Student: The target is large ribosomal subunit protein uL24: MAARKAHKLHVKQGDSVQVIAGQDKGKVGQVQRALPQERKVVVEGVNVKTKHRKPQQQGESGQIQTFEAPIDSSNVMLYSNQYACASRIAHTYAEDGRKVRMLKKTGEILD

The starting antibody Fv, numbered sequentially along its heavy (HC) and light (LC) chains, is: VH: QVQLVQSGAEVKKPGSSVKVSCKASGGSFSRAFFHWVRQAPGQGLEWIGRILVLLDETNYNQKFKGRATITADKSTSTAYMELSSLRSEDTAVYYCARVIPTRTSAEIYWGQGTLVTVSS VL: QIQLTQSPSSLSASVGDRVTITCSASSSNKNLYWYQQKPGKAPKAWIYYATNLSSGVPSRFSGSGSGTDYTLTISSLQPEDFATYYCQQEDIEGATFGGGTKVEIK

Computed backbone of the complex, before any changes:
Amino acid sequence: MAARKAHKLHVKQGDSVQVIAGQDKGKVGQVQRALPQERKVVVEGVNVKTKHRKPQQQGESGQIQTFEAPIDSSNVMLYSNQYACASRIAHTYAEDGRKVRMLKKTGEILD
Amino acid sequence: QVQLVQSGAEVKKPGSSVKVSCKASGGSFSRAFFHWVRQAPGQGLEWIGRILVLLDETNYNQKFKGRATITADKSTSTAYMELSSLRSEDTAVYYCARVIPTRTSAEIYWGQGTLVTVSS
Amino acid sequence: QIQLTQSPSSLSASVGDRVTITCSASSSNKNLYWYQQKPGKAPKAWIYYATNLSSGVPSRFSGSGSGTDYTLTISSLQPEDFATYYCQQEDIEGATFGGGTKVEIK
């Protein structure tokens, strides 16, 4: 199996995003992890699944756990909590020369 | 340290125009909004408009649309506001304010103000 | 177009009093600011994003609110707090100031 190529994603861990497609469309959450090789992200409160954890000892009851499964990164857009809107990004430079992201609609600096 | 230094006081005749400058030092000029706000004697603050320098995008208070023009010059780090067809009720102190919003904070700095007096 | 109603327009209070100023907005976003202005001076940033104190602002000041109703509270008024306070809200199309609240010595 060939090694998967890592993709540059428009979002990073810690970003607030809105889901723009799929069954969770409209939900807003923070990116918990970025998965560049799969073009996916894990977003708090989005694509929530359940699994049962088996009892580890006799007489102990099993447990139900919830977790956020990855979604396609193309299904999310950056979200401004302050302006309550999703936005595309633009790039500018910090004083130290780093390229940083800015929300086009609001001017908010993300990095 | 960010500083905003505005041009000096002006006395104008009705029907003329005024252009107030706001020179910024410290910090990135292009990442900022520059807002223009005025305050007539004994009155409250009134928003005129703003420019997002990076994208050259402006928004105006509808009251001033057609009379106010806000621009920025990146080479001199200076924002401008021009108000045309002046009337006596345009007599006010004109302020610039530099705003850089982030997700969690907003850096806000005000200029010292420019008195514009409109009298015959 | 944002509309802000600030109340009261003025108040008289004594040192040590608890003071509350209100700002009712036509928009429910949290992009609301408070400014303090003393006569002859430019306004100063006081509270940003509804609840966060700007640098150097004493902890006796607080901002609160959600939806369309916001407040600035001074828990124990001090002599240096006598000033005019303005709220401001903005959206992607522009900004609006409230009418101001003048806090005077009683």

Tutor: Every structure and binding outcome here is computed by a prediction model, not measured.

Student: What does LC I92V do?

Tutor: Predicted binding is stronger, and this mutant becomes the current lead. In CDR-L3, isoleucine rests against target Y83, whereas the shorter valine meets target K105. LC N31 also gains packing and a hydrogen bond with target Q82, so the smaller side chain may let the neighbouring loops settle more comfortably.

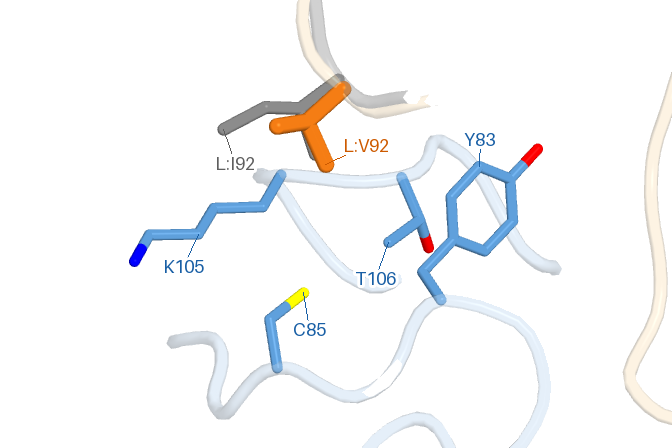
LC I92V beside target Y83 and K105, with the old side chain gray, the new one orange and the target blue. Throughout, dashed lines are the polar contacts of just the one model drawn; only those that persist from model to model count as bonds in the text.

Student: What about HC F33H, in CDR-H1?

Tutor: Predicted binding is far weaker. Phenylalanine covers target T106 and G107, where glycine leaves backbone accessible to a flat ring. The smaller, more polar histidine probably covers it poorly, though the mutant cannot be placed reliably enough to read its contacts.

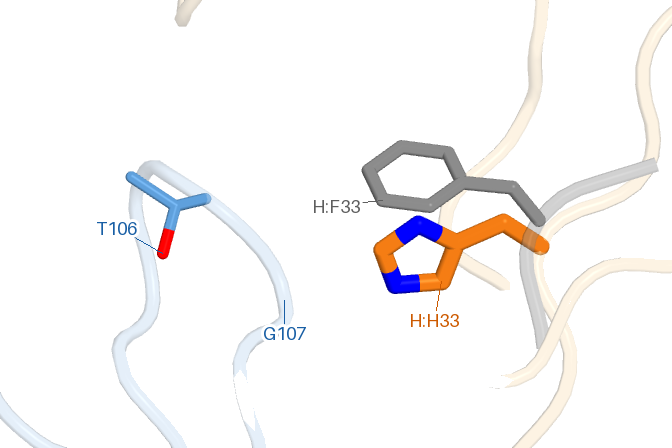
HC F33H with target T106 and G107.

Student: How does HC R103L fare?

Tutor: It leaves predicted binding about the same, so arginine stays. This CDR-H3 residue forms a salt bridge with target D15 and lies against target L110. Leucine keeps only the L110 contact, while LC N31 gains a hydrogen bond to target Y83. The charge appears dispensable.

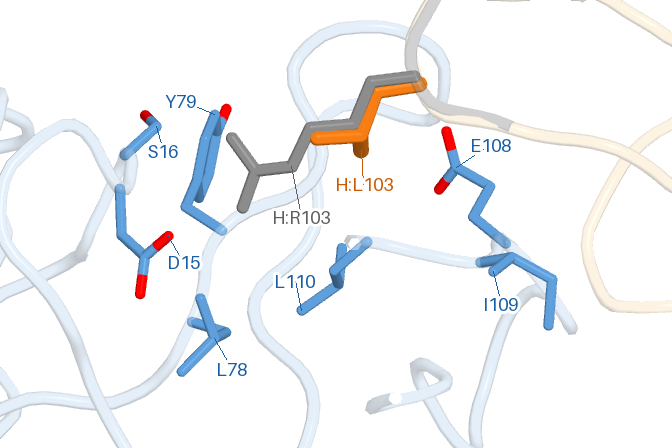
HC R103L with target D15 and L110.

Student: And HC R103G?

Tutor: That makes predicted binding far weaker. Glycine has no side chain to reach target D15 or L110, and no trustworthy bound arrangement emerges. Since leucine is tolerated, the likely cost is lost nonpolar packing, perhaps together with a floppier loop.

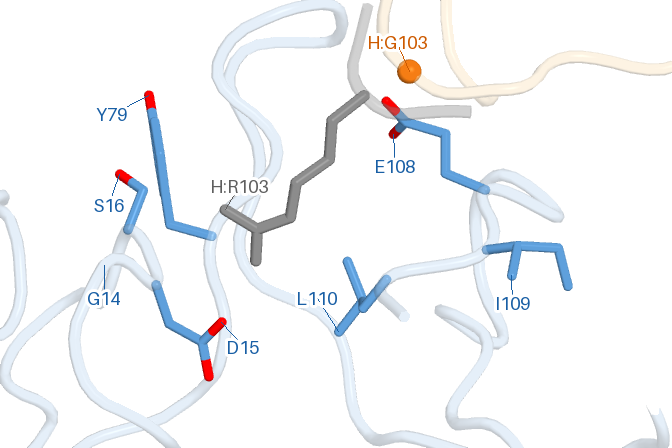
HC R103G near target D15 and L110.

Student: What happens with HC S30N?

Tutor: Binding is predicted to be stronger, and the edit joins LC I92V in the current lead. Serine in CDR-H1 only grazes target T92, and asparagine has no consistent partner in this mutant, so the contacts do not explain the gain.

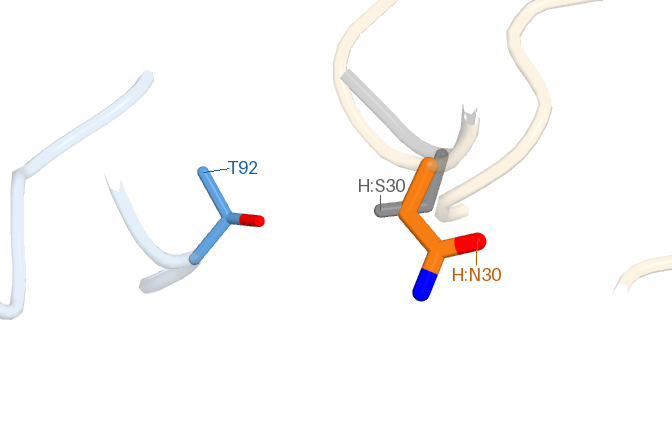
HC S30N beside target T92.

Student: What does LC Y49Q give?

Tutor: Essentially unchanged predicted binding, so it is not kept. Glutamine preserves the CDR-L2 tyrosine's packing against target Q82 and adds a hydrogen bond to it. LC N31 gains one to target Y83, but the LC K30 backbone loses its bond to Q82. These exchanges may cancel.

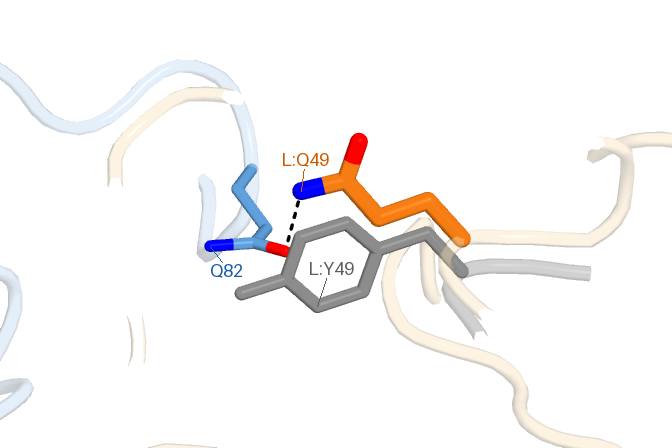
LC Y49Q beside target Q82.

Student: And a larger ring, LC Y49W?

Tutor: Predicted binding again holds level, and tyrosine remains. Tryptophan also leans on target Q82, whose backbone now bonds with LC N31. This position seems to accept quite different side chains that can reach Q82.

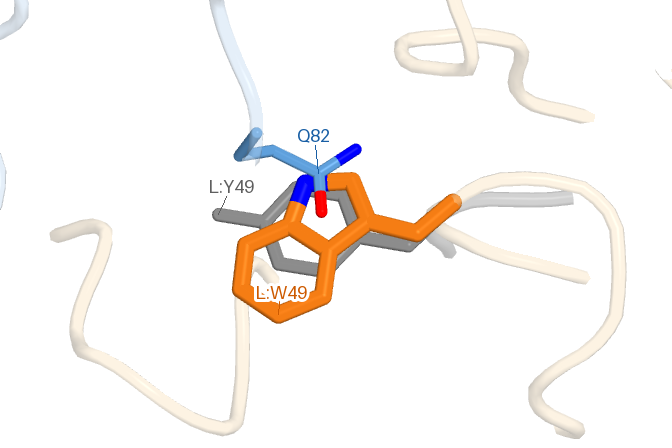
LC Y49W beside target Q82.

Student: What about HC L54D, in CDR-H2?

Tutor: Predicted binding is weaker. Leucine sits against target T92 and M102, while aspartate hydrogen-bonds to T92 and gives up the packing. One polar bond probably cannot repay the cost of putting a charge beside nonpolar methionine.

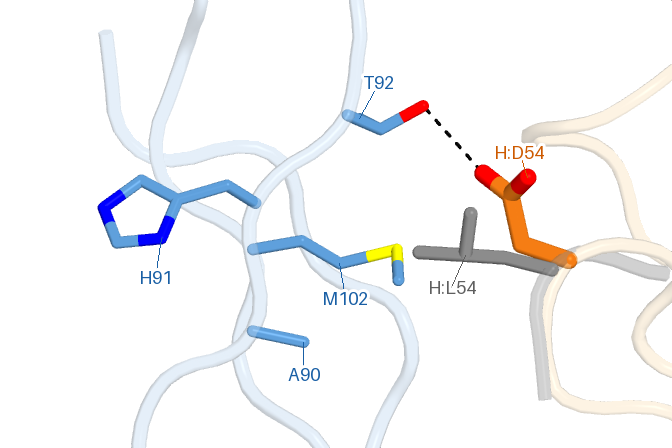
HC L54D with target T92 and M102.

Student: How does HC P101W turn out?

Tutor: This mutant has weaker predicted binding. The CDR-H3 proline fits against target G107 and E108 and makes a backbone-to-backbone hydrogen bond with target I109. Tryptophan retains that bond and the E108 contact but loses G107, possibly because its double ring is awkward to accommodate.

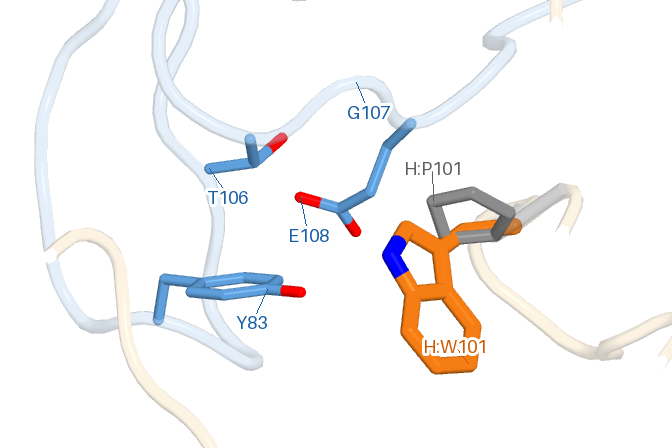
HC P101W with target G107 and E108.

Student: And HC L55F?

Tutor: Predicted binding comes out weaker. Leucine in CDR-H2 touches target M102 and K104, and phenylalanine trades M102 for target A90. HC L54 also loses target T92, and HC R31 loses target I109. The ring may displace its neighbours, at a cost that new contacts, including a salt bridge from HC R98 to target E95, do not offset.

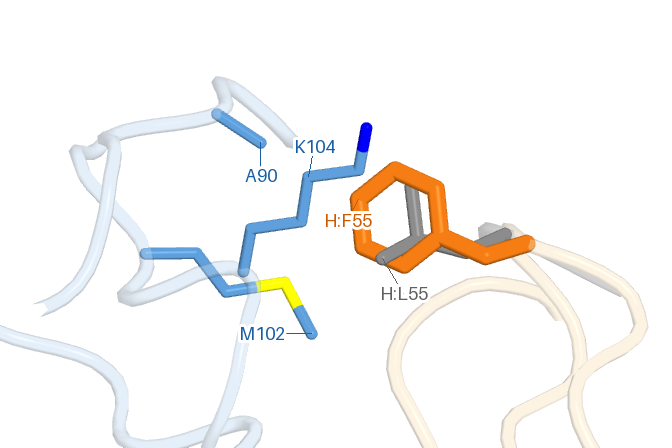
HC L55F with target A90, M102 and K104.

Student: What does HC P101Y do?

Tutor: Predicted binding hardly moves, and the current lead keeps proline. Like tryptophan, tyrosine holds target E108 and the backbone bond to I109 while losing G107. That loss alone therefore cannot explain tryptophan's result, and ring size is a likelier cause.

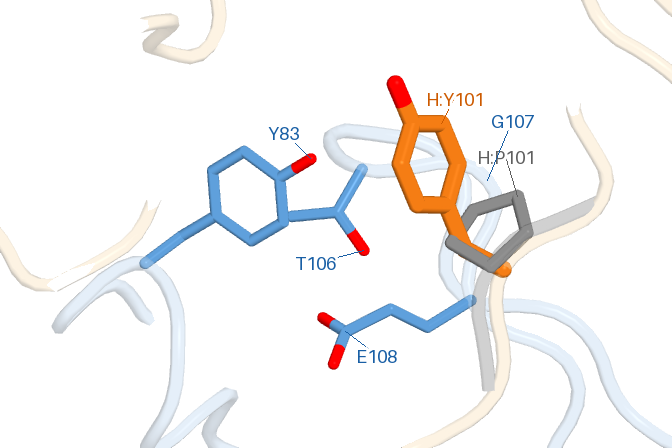
HC P101Y near target G107 and E108.

Student: What about HC R31Q, in CDR-H1?

Tutor: Predicted binding is similar, so the edit is left out. Both side chains lie against target T92 and I109. Glutamine replaces arginine's salt bridge to target E95 with a hydrogen bond to the target Y93 backbone. Elsewhere, the HC G27 backbone bonds to E95, and HC R103 loses its bridge to target D15. The shared packing may matter more than these polar exchanges.

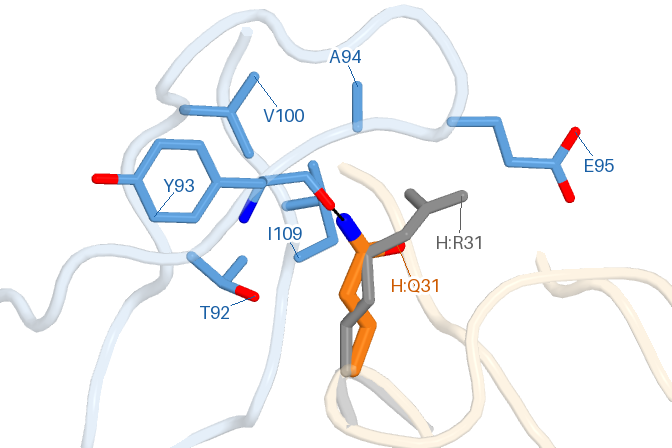
HC R31Q with target T92, Y93, E95 and I109.

Student: How does the charge reversal LC D91R fare?

Tutor: It gives weaker predicted binding. Either residue only brushes target Y83, but LC K30 and LC N31 lose hydrogen bonds to target Q82, although N31 gains one to Y83. The effect may be indirect, with this CDR-L3 aspartate helping to position CDR-L1.

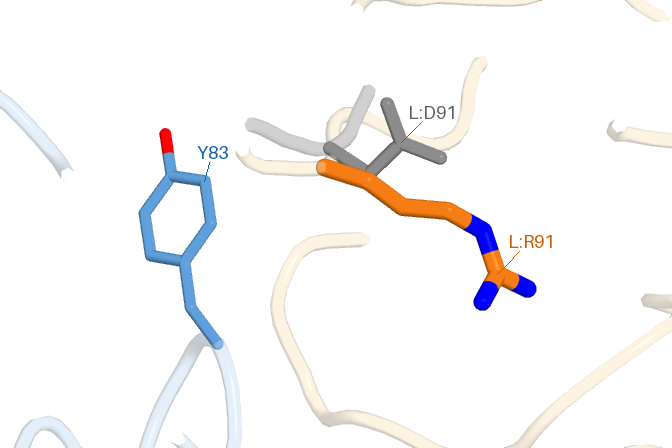
LC D91R beside target Y83.

Student: And HC L54F?

Tutor: Binding is predicted to be weaker. Phenylalanine keeps leucine's contacts with target T92 and M102 and adds target H91, so local contacts offer no clear explanation. Taken with the aspartate result, this suggests that leucine's shape matters along with its nonpolar character.

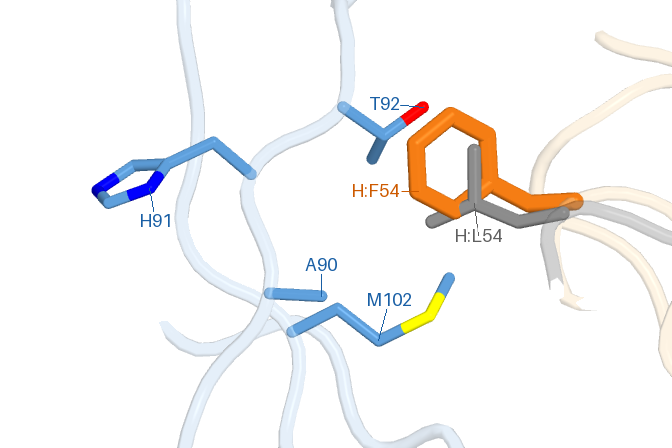
HC L54F with target H91, T92 and M102.

Student: What happens with HC S28T?

Tutor: There is no appreciable change in predicted binding, and serine stays. Both residues bond to target E95 through the CDR-H1 backbone, which an extra methyl group need not disturb. Elsewhere, LC V92 gains target Y83 and HC L54 loses target T92.

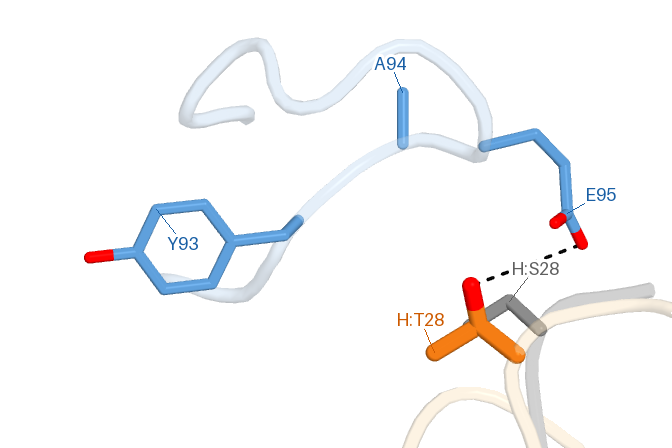
HC S28T near target A94 and E95.

Student: What about HC R31L?

Tutor: Predicted binding is stronger, making this mutant the current lead. Leucine gives up the salt bridge to target E95 but still nestles against target T92 and I109. HC S28 gains a hydrogen bond to the E95 backbone, and HC L52 reaches target G107. Arginine and glutamine touch the same T92 and I109 patch, so a compact nonpolar side chain plausibly suits it better.

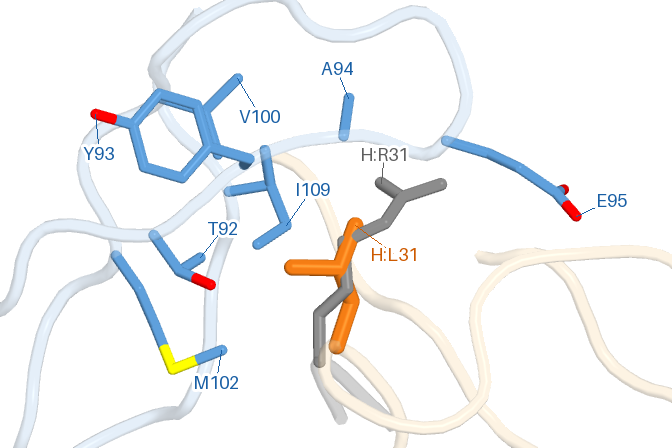
HC R31L with target T92, E95 and I109.

Student: Which design is best overall?

Tutor: LC I92V + HC S30N + HC R31L has far stronger predicted binding than the start, with moderate confidence in the modelled interface. Its sequence is: VH: QVQLVQSGAEVKKPGSSVKVSCKASGGSFNLAFFHWVRQAPGQGLEWIGRILVLLDETNYNQKFKGRATITADKSTSTAYMELSSLRSEDTAVYYCARVIPTRTSAEIYWGQGTLVTVSS VL: QIQLTQSPSSLSASVGDRVTITCSASSSNKNLYWYQQKPGKAPKAWIYYATNLSSGVPSRFSGSGSGTDYTLTISSLQPEDFATYYCQQEDVEGATFGGGTKVEIK

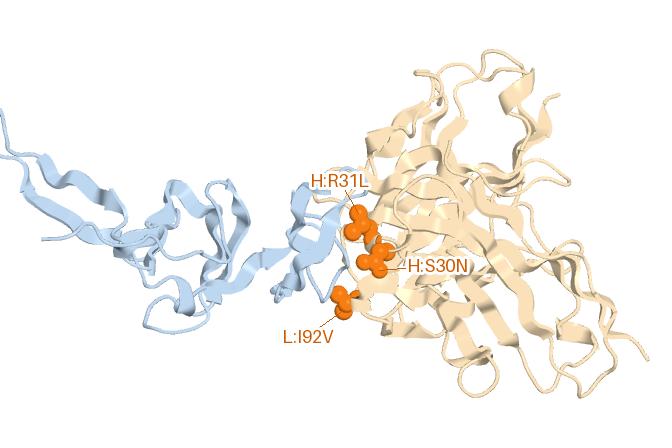
The whole final complex, with the target pale blue, the binder pale orange and the side chains that differ from the start as orange spheres.

Student: What does this target want from a binder?

Tutor: The predictions favor well-fitted nonpolar packing from the heavy chain. That means leucine at HC 31 against target T92 and I109, leucines at HC 54 and 55 along target T92, M102 and K104, and phenylalanine at HC 33 over target T106 and G107. HC 101 pairs with the target I109 backbone and accepts proline or tyrosine, while arginine or leucine at HC 103 covers target L110. Asparagine is favored at HC 30, where it bonds to target T92 in the final model.

On the light chain, N31 and E90 supply hydrogen bonds around target Q82 and Y83, valine is preferred at LC 92 against target Y83 and K105, and LC 49 is tolerant. The salt bridges from HC 31 and HC 103 appear optional. The predictions argue most against histidine at HC 33 and glycine at HC 103, and also against aspartate at HC 54, phenylalanine at HC 54 or 55, tryptophan at HC 101 and arginine at LC 91.